A leucine on a short helical stretch of the target, flanked by aspartates and close to a strand tyrosine, lay in the middle of the binding site. The target was a DUF2442 domain-containing protein from a Flavobacteriales bacterium, and the starting design was a 91-residue minibinder.

Target sequence: MSSSKRGNGTSAVRAGKGMDVIEAMILREGLRIADVHPYKDLDLLAIILNSGDVLQARLSDFERLKKATDAQLKKWRLIGGGIGINWDTLDEDLSLRGFIRDSAQQEALRRITARKPATKGKRTSADARAK

Starting binder sequence: SLEEELERIAAENPEAAREFLAELEEIVEEAFEKSAVEIEDAIVELYKKVESPDYKEVLRMLARALFPPGSSARRRRERILEVIRRLRRRV

Predicted starting complex, target first:
Amino acid sequence: MSSSKRGNGTSAVRAGKGMDVIEAMILREGLRIADVHPYKDLDLLAIILNSGDVLQARLSDFERLKKATDAQLKKWRLIGGGIGINWDTLDEDLSLRGFIRDSAQQEALRRITARKPATKGKRTSADARAK
Amino acid sequence: SLEEELERIAAENPEAAREFLAELEEIVEEAFEKSAVEIEDAIVELYKKVESPDYKEVLRMLARALFPPGSSARRRRERILEVIRRLRRRV
Repeated sequence: MSSSKRGNGTSAVRAGKGMDVIEAMILREGLRIADVHPYKDLDLLAIILNSGDVLQARLSDFERLKKATDAQLKKWRLIGGGIGINWDTLDEDLSLRGFIRDSAQQEALRRITARKPATKGKRTSADARAK
Repeated sequence: SLEEELERIAAENPEAAREFLAELEEIVEEAFEKSAVEIEDAIVELYKKVESPDYKEVLRMLARALFPPGSSARRRRERILEVIRRLRRRV
């Protein structure tokens, strides 16, 4: 612990200023990838977090993963205890932050396209007062 | 959309779809209680059993639809299950 001096060239370089919300959440909650399940037949990468939450990604969204065989996809390892995944044989690194960002974007788009006006024409004064 | 593909396969060949839809209903019912990994494993097993490219594509769509991010996953599963049950009564 005598080398506690933080360098700006480390993986935490953006944490000094303007750390984004997702990176802050990962640090605050201690989120880590715990397990990874690629399903080539389903075009699916299931990411299991230490919280028990599951994130999903499409293998075909990643050029080097979509070309890979099942055997190559199984040869993954965690980076930094679960802040990312590496497939050394495919020269691919993916970050936990990236999976969370993509998941949040999909959720936001789904909410926007699935949301219905709650009571677009219902604003009677009597109804509003009863509540 | 998944729901549209389910409607189409049931309309095109009801006899062939009958057993497939029964398998799908069971998977979706289990999705309310089992982990995503357990369900995706079950979908892969059915994927290996079916021969139709259309049924295989439905399974890919289902795998992505059952565990969407966020709080609406249960409502999505309920809608899918309702469609499957309705179609099963017709085939």

That leucine, target L42, met binder I43 and V44 from helix 3 and R60 from helix 4. Helix 3 also covered target strand residues, including Y39 and L44, while a loop after helix 4 reached target S103. All structures and effects described here were computed, and none was confirmed by experiment. Each step changed the parent sequence, meaning the best design up to that point.

## Step 1: position 71

Carrying S71→A, the binder formed a predicted interaction that roughly matched that of the parent sequence. This loop serine had only grazed target E107, R110 and R111, and alanine made no lasting contact, suggesting that the hydroxyl contributed little. The change was not kept.

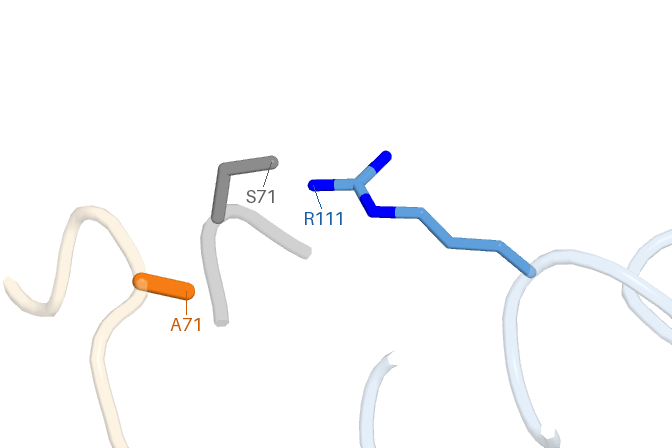
S71→A near target R111, with the old side chain in gray, the new one in orange and the target in blue. Throughout, dashed lines are the polar contacts of just the one model drawn; only those that persist from model to model count as bonds in the text.

## Step 2: position 60

When R60→E was made in helix 4, predicted binding fell sharply. The arginine had rested against target L42 and hydrogen-bonded to the backbone of target D41, whereas the variant could not be placed reliably. Glutamate cannot donate that bond, and the nearby target aspartates probably repelled it.

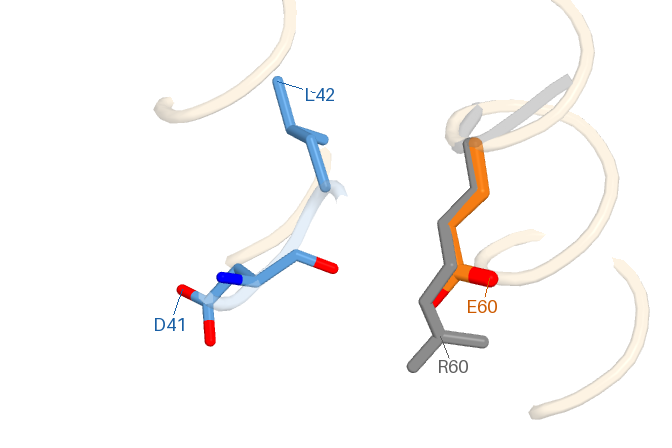
R60→E beside target D41 and L42.

## Step 3: positions 47 and 59

The effect of Y47→F with L59→A was to weaken the modelled interaction. Binder Y47 in helix 3 had leaned on target D41, and L59 in helix 4 had brushed target L42. The binder now sat differently, and neither replacement held a contact. The loss could not be assigned to either change alone.

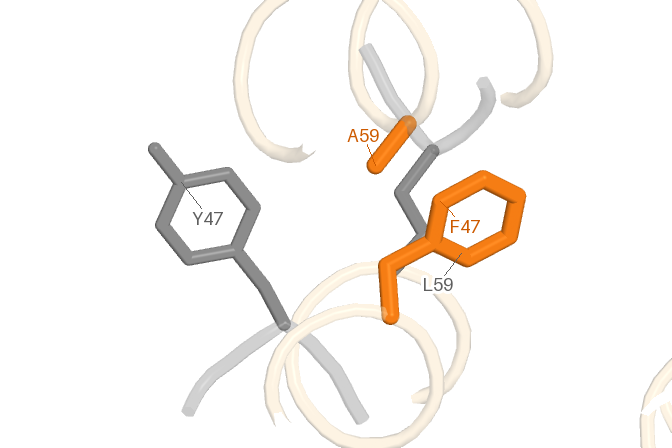
Y47→F and L59→A in the binder.

## Step 4: position 43

The I43→K change severely compromised predicted affinity. Isoleucine had made a nonpolar contact with target L42, and with lysine no dependable binding arrangement emerged. A charged group was probably costly to bury against a leucine.

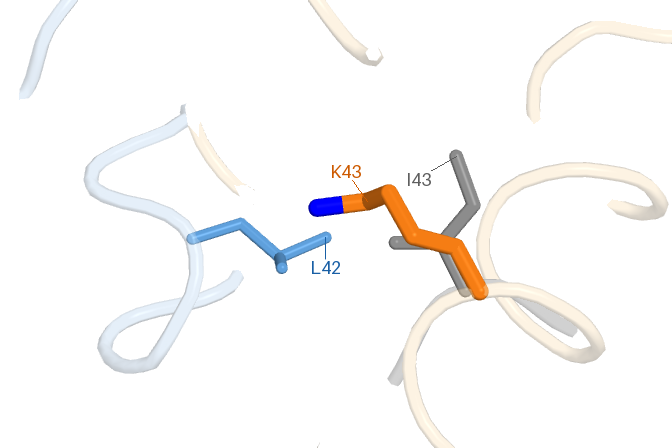
I43→K beside target L42.

## Step 5: position 47

With Y47→H, the binder's computed interaction was weaker than that of the parent sequence. Histidine kept the contact with target D41 and added one with target L42, so the contacts did not explain the decline. Its smaller, more polar ring may have suited this surface less well.

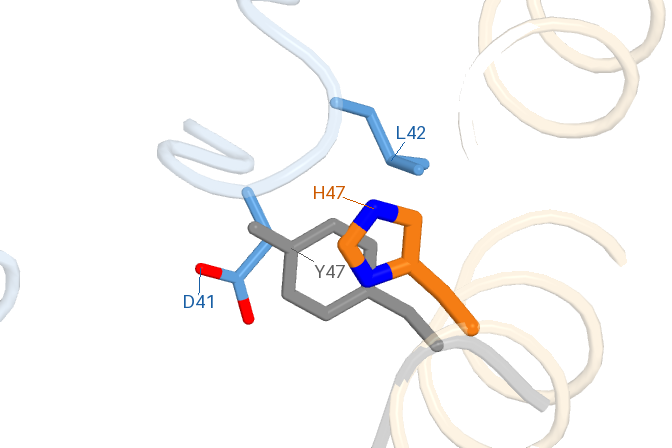
Y47→H beside target D41 and L42.

## Step 6: positions 41 and 71

When D41→E and S71→K were made in the binder, predicted binding stayed about level. Binder D41 in helix 3 had hydrogen-bonded to target Y39, while the longer glutamate simply lay against it. The loop lysine found no stable partner. The hydrogen bond thus appeared dispensable in this pairing, and the parent sequence was retained.

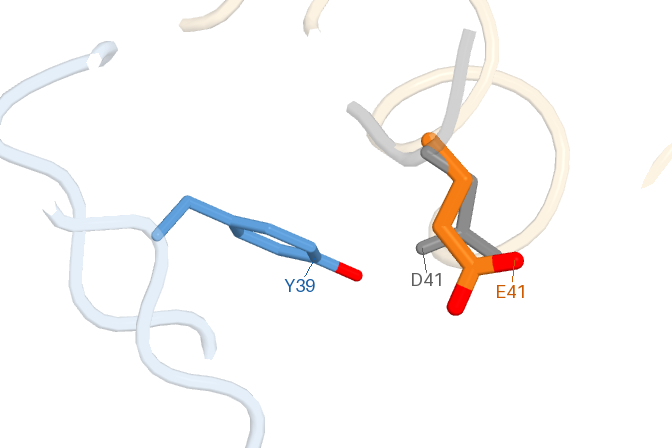
Binder D41→E beside target Y39.

## Step 7: position 43

What I43→F did was greatly weaken the predicted interaction. The isoleucine's contact with target L42 gave way to an uncertain placement of the binder. Since phenylalanine is also hydrophobic, its bulk or shape was the likely difficulty.

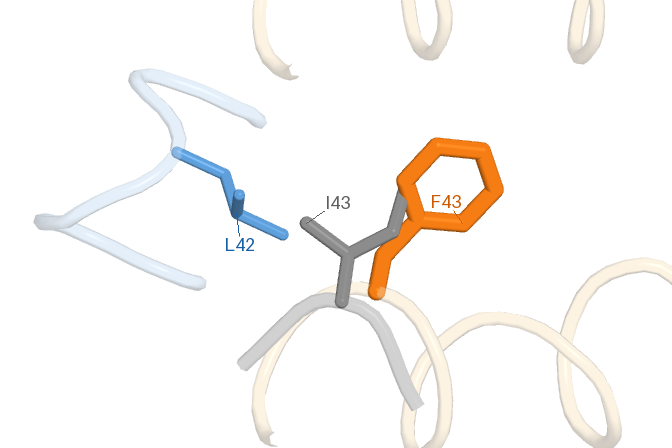
I43→F beside target L42.

## Step 8: positions 67 and 71

The loop changes F67→K and S71→D together cut predicted affinity heavily. Binder F67 had only skimmed target Q56, and S71 was similarly peripheral, yet the variant had no well-defined position on the target. Such light contacts hardly explained the loss, although the phenylalanine may have helped to support the loop.

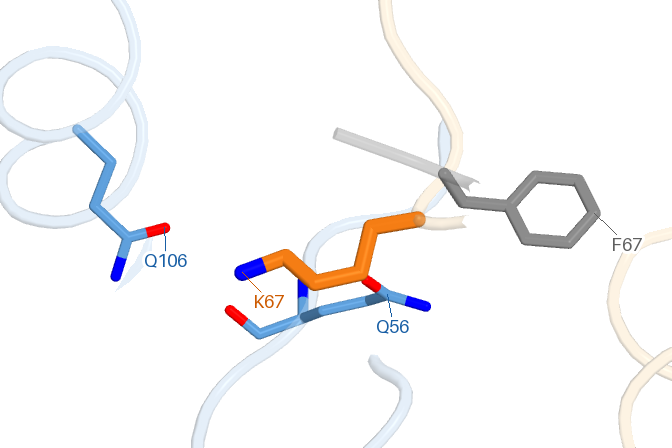
F67→K near target Q56 and Q106.

## Step 9: positions 64 and 69

Carrying R64→K and P69→K, the binder was predicted to interact far more weakly than the parent sequence. R64 in helix 4 had lain against target R58 despite their like charges, and loop residue P69 against target S103. In the altered binding arrangement, K64 met target V54 and Q56, and K69 had no consistent contact. Losing either the arginine's reach or the proline's rigidity could have contributed.

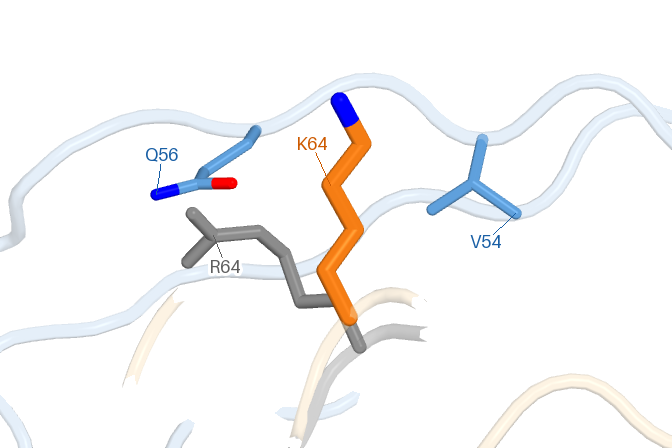
R64→K near target V54 and Q56.

## Step 10: positions 40 and 44

When E40→D and V44→M were introduced into helix 3, computed binding dropped steeply. Binder E40 had contacted target Y39 and L44 and hydrogen-bonded to target Q56, while V44 had sat against target Y39 and L42. No reliable complex remained. Aspartate may have been too short, or methionine too flexible.

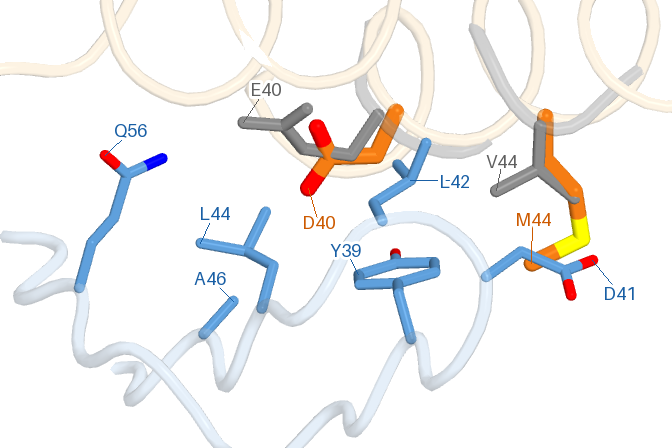
E40→D and V44→M among target Y39, D41, L42, L44, A46 and Q56.

## Step 11: position 63

The consequence of A63→V was a much weaker modelled interaction. This helix 4 alanine had lightly touched target L42, L44 and Q56, and valine left the binder's placement unresolved. There was probably little room for more than a methyl group.

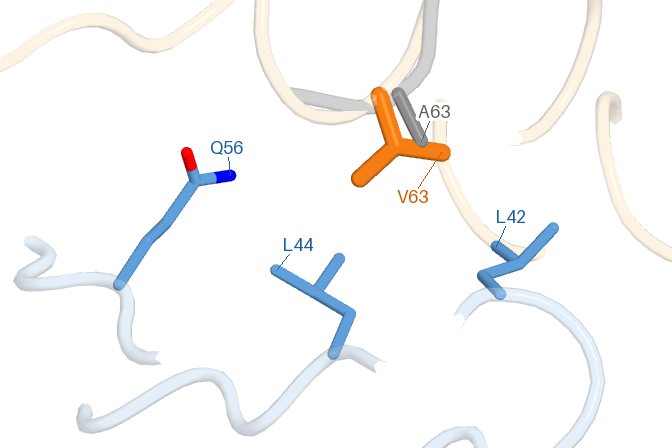
A63→V near target L42, L44 and Q56.

## Step 12: positions 40 and 67

The E40→D and F67→I changes badly compromised predicted affinity. Both original residues had reached target Q56, E40 through a hydrogen bond, and the variant settled into no credible arrangement. The recurrence of E40→D cast suspicion on the shorter side chain, but it was never tested alone.

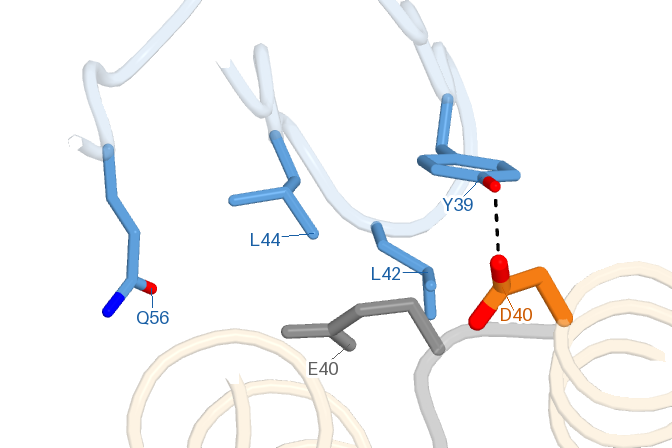
E40→D near target Y39, L42, L44 and Q56.

## Step 13: positions 40 and 47

With E40→V and Y47→K, the expected interaction was far weaker than that of the parent sequence. The changes replaced helix 3 residues that had met target Y39, L44, Q56 and D41, and the binder could no longer be positioned with confidence. Valine's short reach, the loss of the aromatic ring, or both may have been responsible.

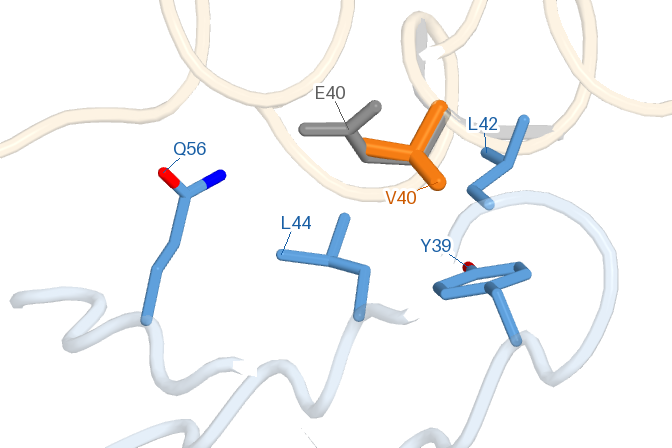
E40→V near target Y39, L42, L44 and Q56.

## Step 14: position 47

When Y47→G was made, predicted binding went down markedly. Glycine removed the ring that had rested on target D41, and no trustworthy complex was found. Because glycine also favors helices poorly, it may have loosened helix 3 as well.

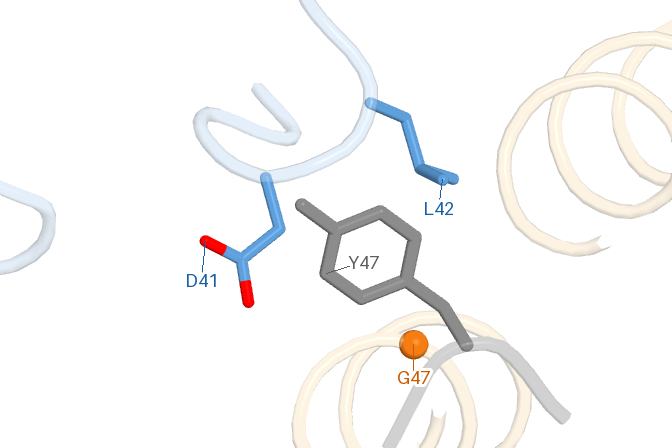
Y47→G beside target D41 and L42.

## Step 15: position 64

The effect of R64→K on its own was to weaken the computed interaction greatly. Arginine had lain against target R58, whereas lysine left the binding mode uncertain. Positive charge was evidently not enough, perhaps because arginine's flat guanidinium group can stack and hydrogen-bond in ways that lysine cannot.

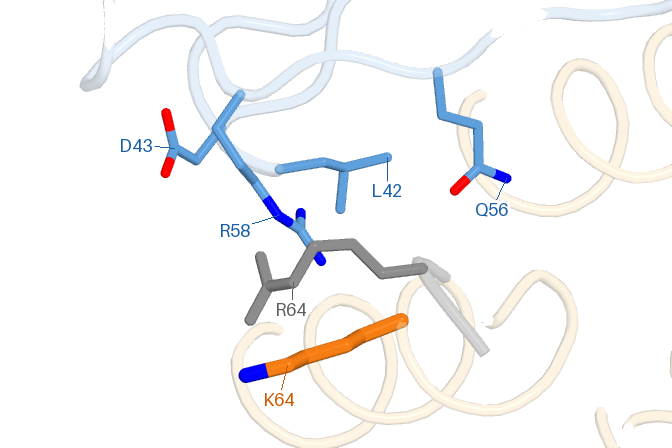
R64→K near target L42, D43, Q56 and R58.

## Step 16: position 63

The A63→L change sharply reduced predicted affinity. Where alanine had fitted beside target L42, L44 and Q56, leucine gave no settled placement. Leucine suits helices well, so crowding was the simplest explanation for both this result and that with valine. The starting design was still the parent sequence.

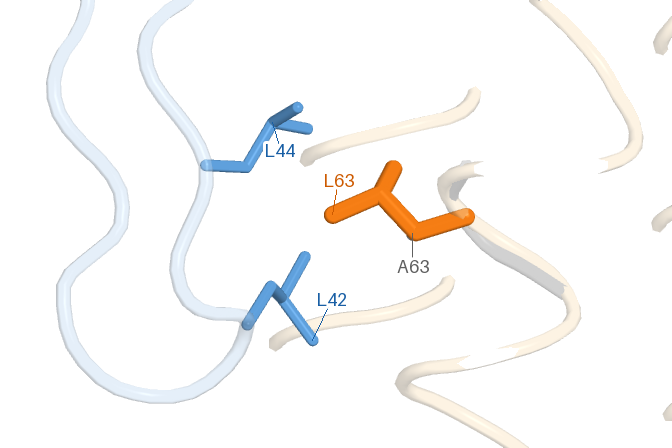
A63→L near target L42 and L44.

## Step 17: positions 43 and 47

Carrying I43→V and Y47→F, the binder formed a stronger predicted interaction than the parent sequence, and both changes were kept. Valine preserved the contact with target L42, while phenylalanine reached that leucine as well as target D41. Elsewhere, binder R64 and F67 gained backbone hydrogen bonds to target Q56, although binder R76 came near the like-charged target R110.

Trimming a carbon from one side chain and a hydroxyl from the other may have let the binder seat more snugly around target L42. Neither change was isolated, and Y47→F had accompanied a predicted loss in step 3, so the credit belonged to the pair.

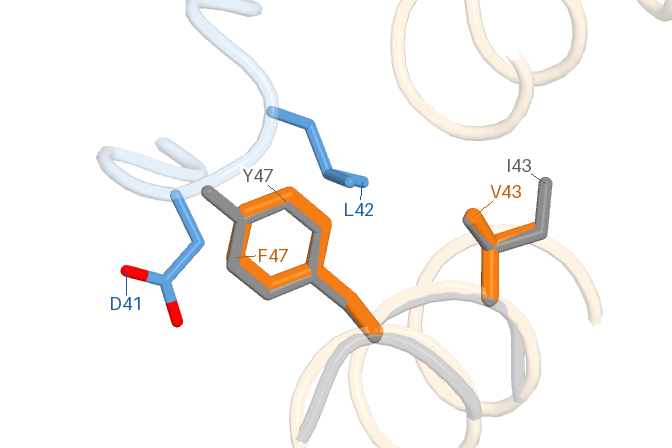
I43→V and Y47→F beside target D41 and L42.

## Step 18: position 40

When E40→F was made in the new parent sequence, predicted binding went up, and the change was carried forward. By then the glutamate lay against target Y39 and L44 without its earlier hydrogen bond to target Q56. Phenylalanine kept those contacts and extended to target A46. An aromatic ring probably matched this largely nonpolar patch better than a carboxylate did, with a reach that aspartate and valine had lacked.

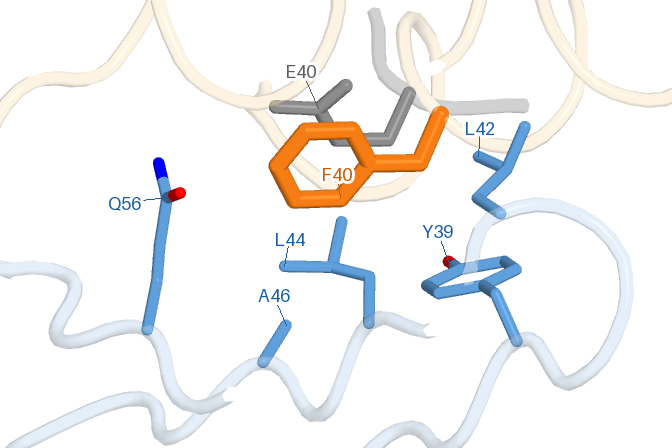
E40→F among target Y39, L42, L44, A46 and Q56.

## Step 19: positions 44 and 69

The net effect of V44→Y and P69→Y was to leave the modelled interaction about where it was. Binder Y44 retained the valine's contacts with target Y39 and L42 and added target D41. In the loop, Y69 lay against target L55, S103 and A104, where proline had made only glancing contacts. The added contacts brought no evident benefit, and neither change was kept.

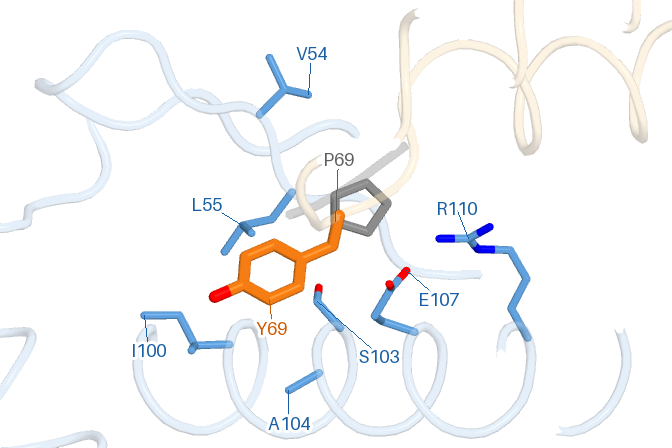
P69→Y near target L55, S103, A104 and neighbouring residues.

## What the predictions favored

The best design came from step 18 and carried E40→F, I43→V and Y47→F. It had a confidently modelled interface and was predicted to bind far better than the starting design.

Final binder sequence: SLEEELERIAAENPEAAREFLAELEEIVEEAFEKSAVEIFDAVVELFKKVESPDYKEVLRMLARALFPPGSSARRRRERILEVIRRLRRRV

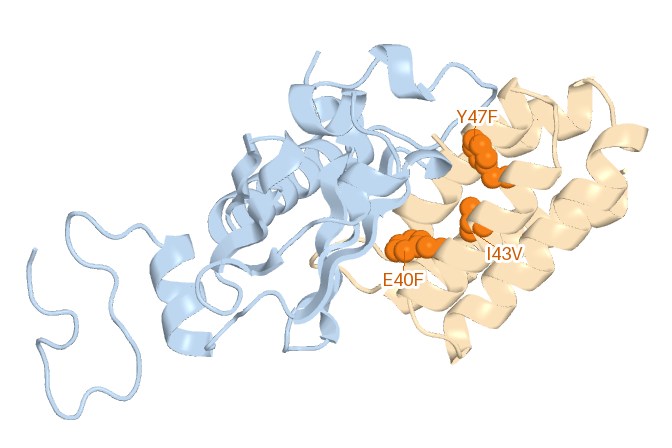
The final complex, with the target in pale blue, the binder in pale orange and the side chains that differ from the start as orange spheres.

The predictions favored a closely fitted hydrophobic face on binder helix 3. This meant an aromatic ring at position 40 over target Y39, L44 and A46, and a compact aliphatic residue at 43 paired with phenylalanine at 47 against target L42. Binder V44 and D41 also met target Y39 but tolerated tyrosine and glutamate, respectively, in the combinations tried. Binder A36, against target V54, and V37, against target H37 and I48, completed this face and were never varied.

On helix 4, the predictions favored alanine at 63 and arginine at both 60 and 64. In the final model, binder R60 hydrogen-bonded to the backbone of target D41. Binder R64 formed a salt bridge with target D43 and a hydrogen bond to its backbone, which may have offset the nearness of target R58, and the backbones of binder R64 and F67 engaged target Q56. Loop position 71 accepted alanine or lysine with little apparent effect.

The changes to avoid, on these predictions, were lysine or a bulky ring at binder position 43, larger side chains at 63, glycine or histidine at 47, charge reversal at 60, and even the conservative lysine at 64.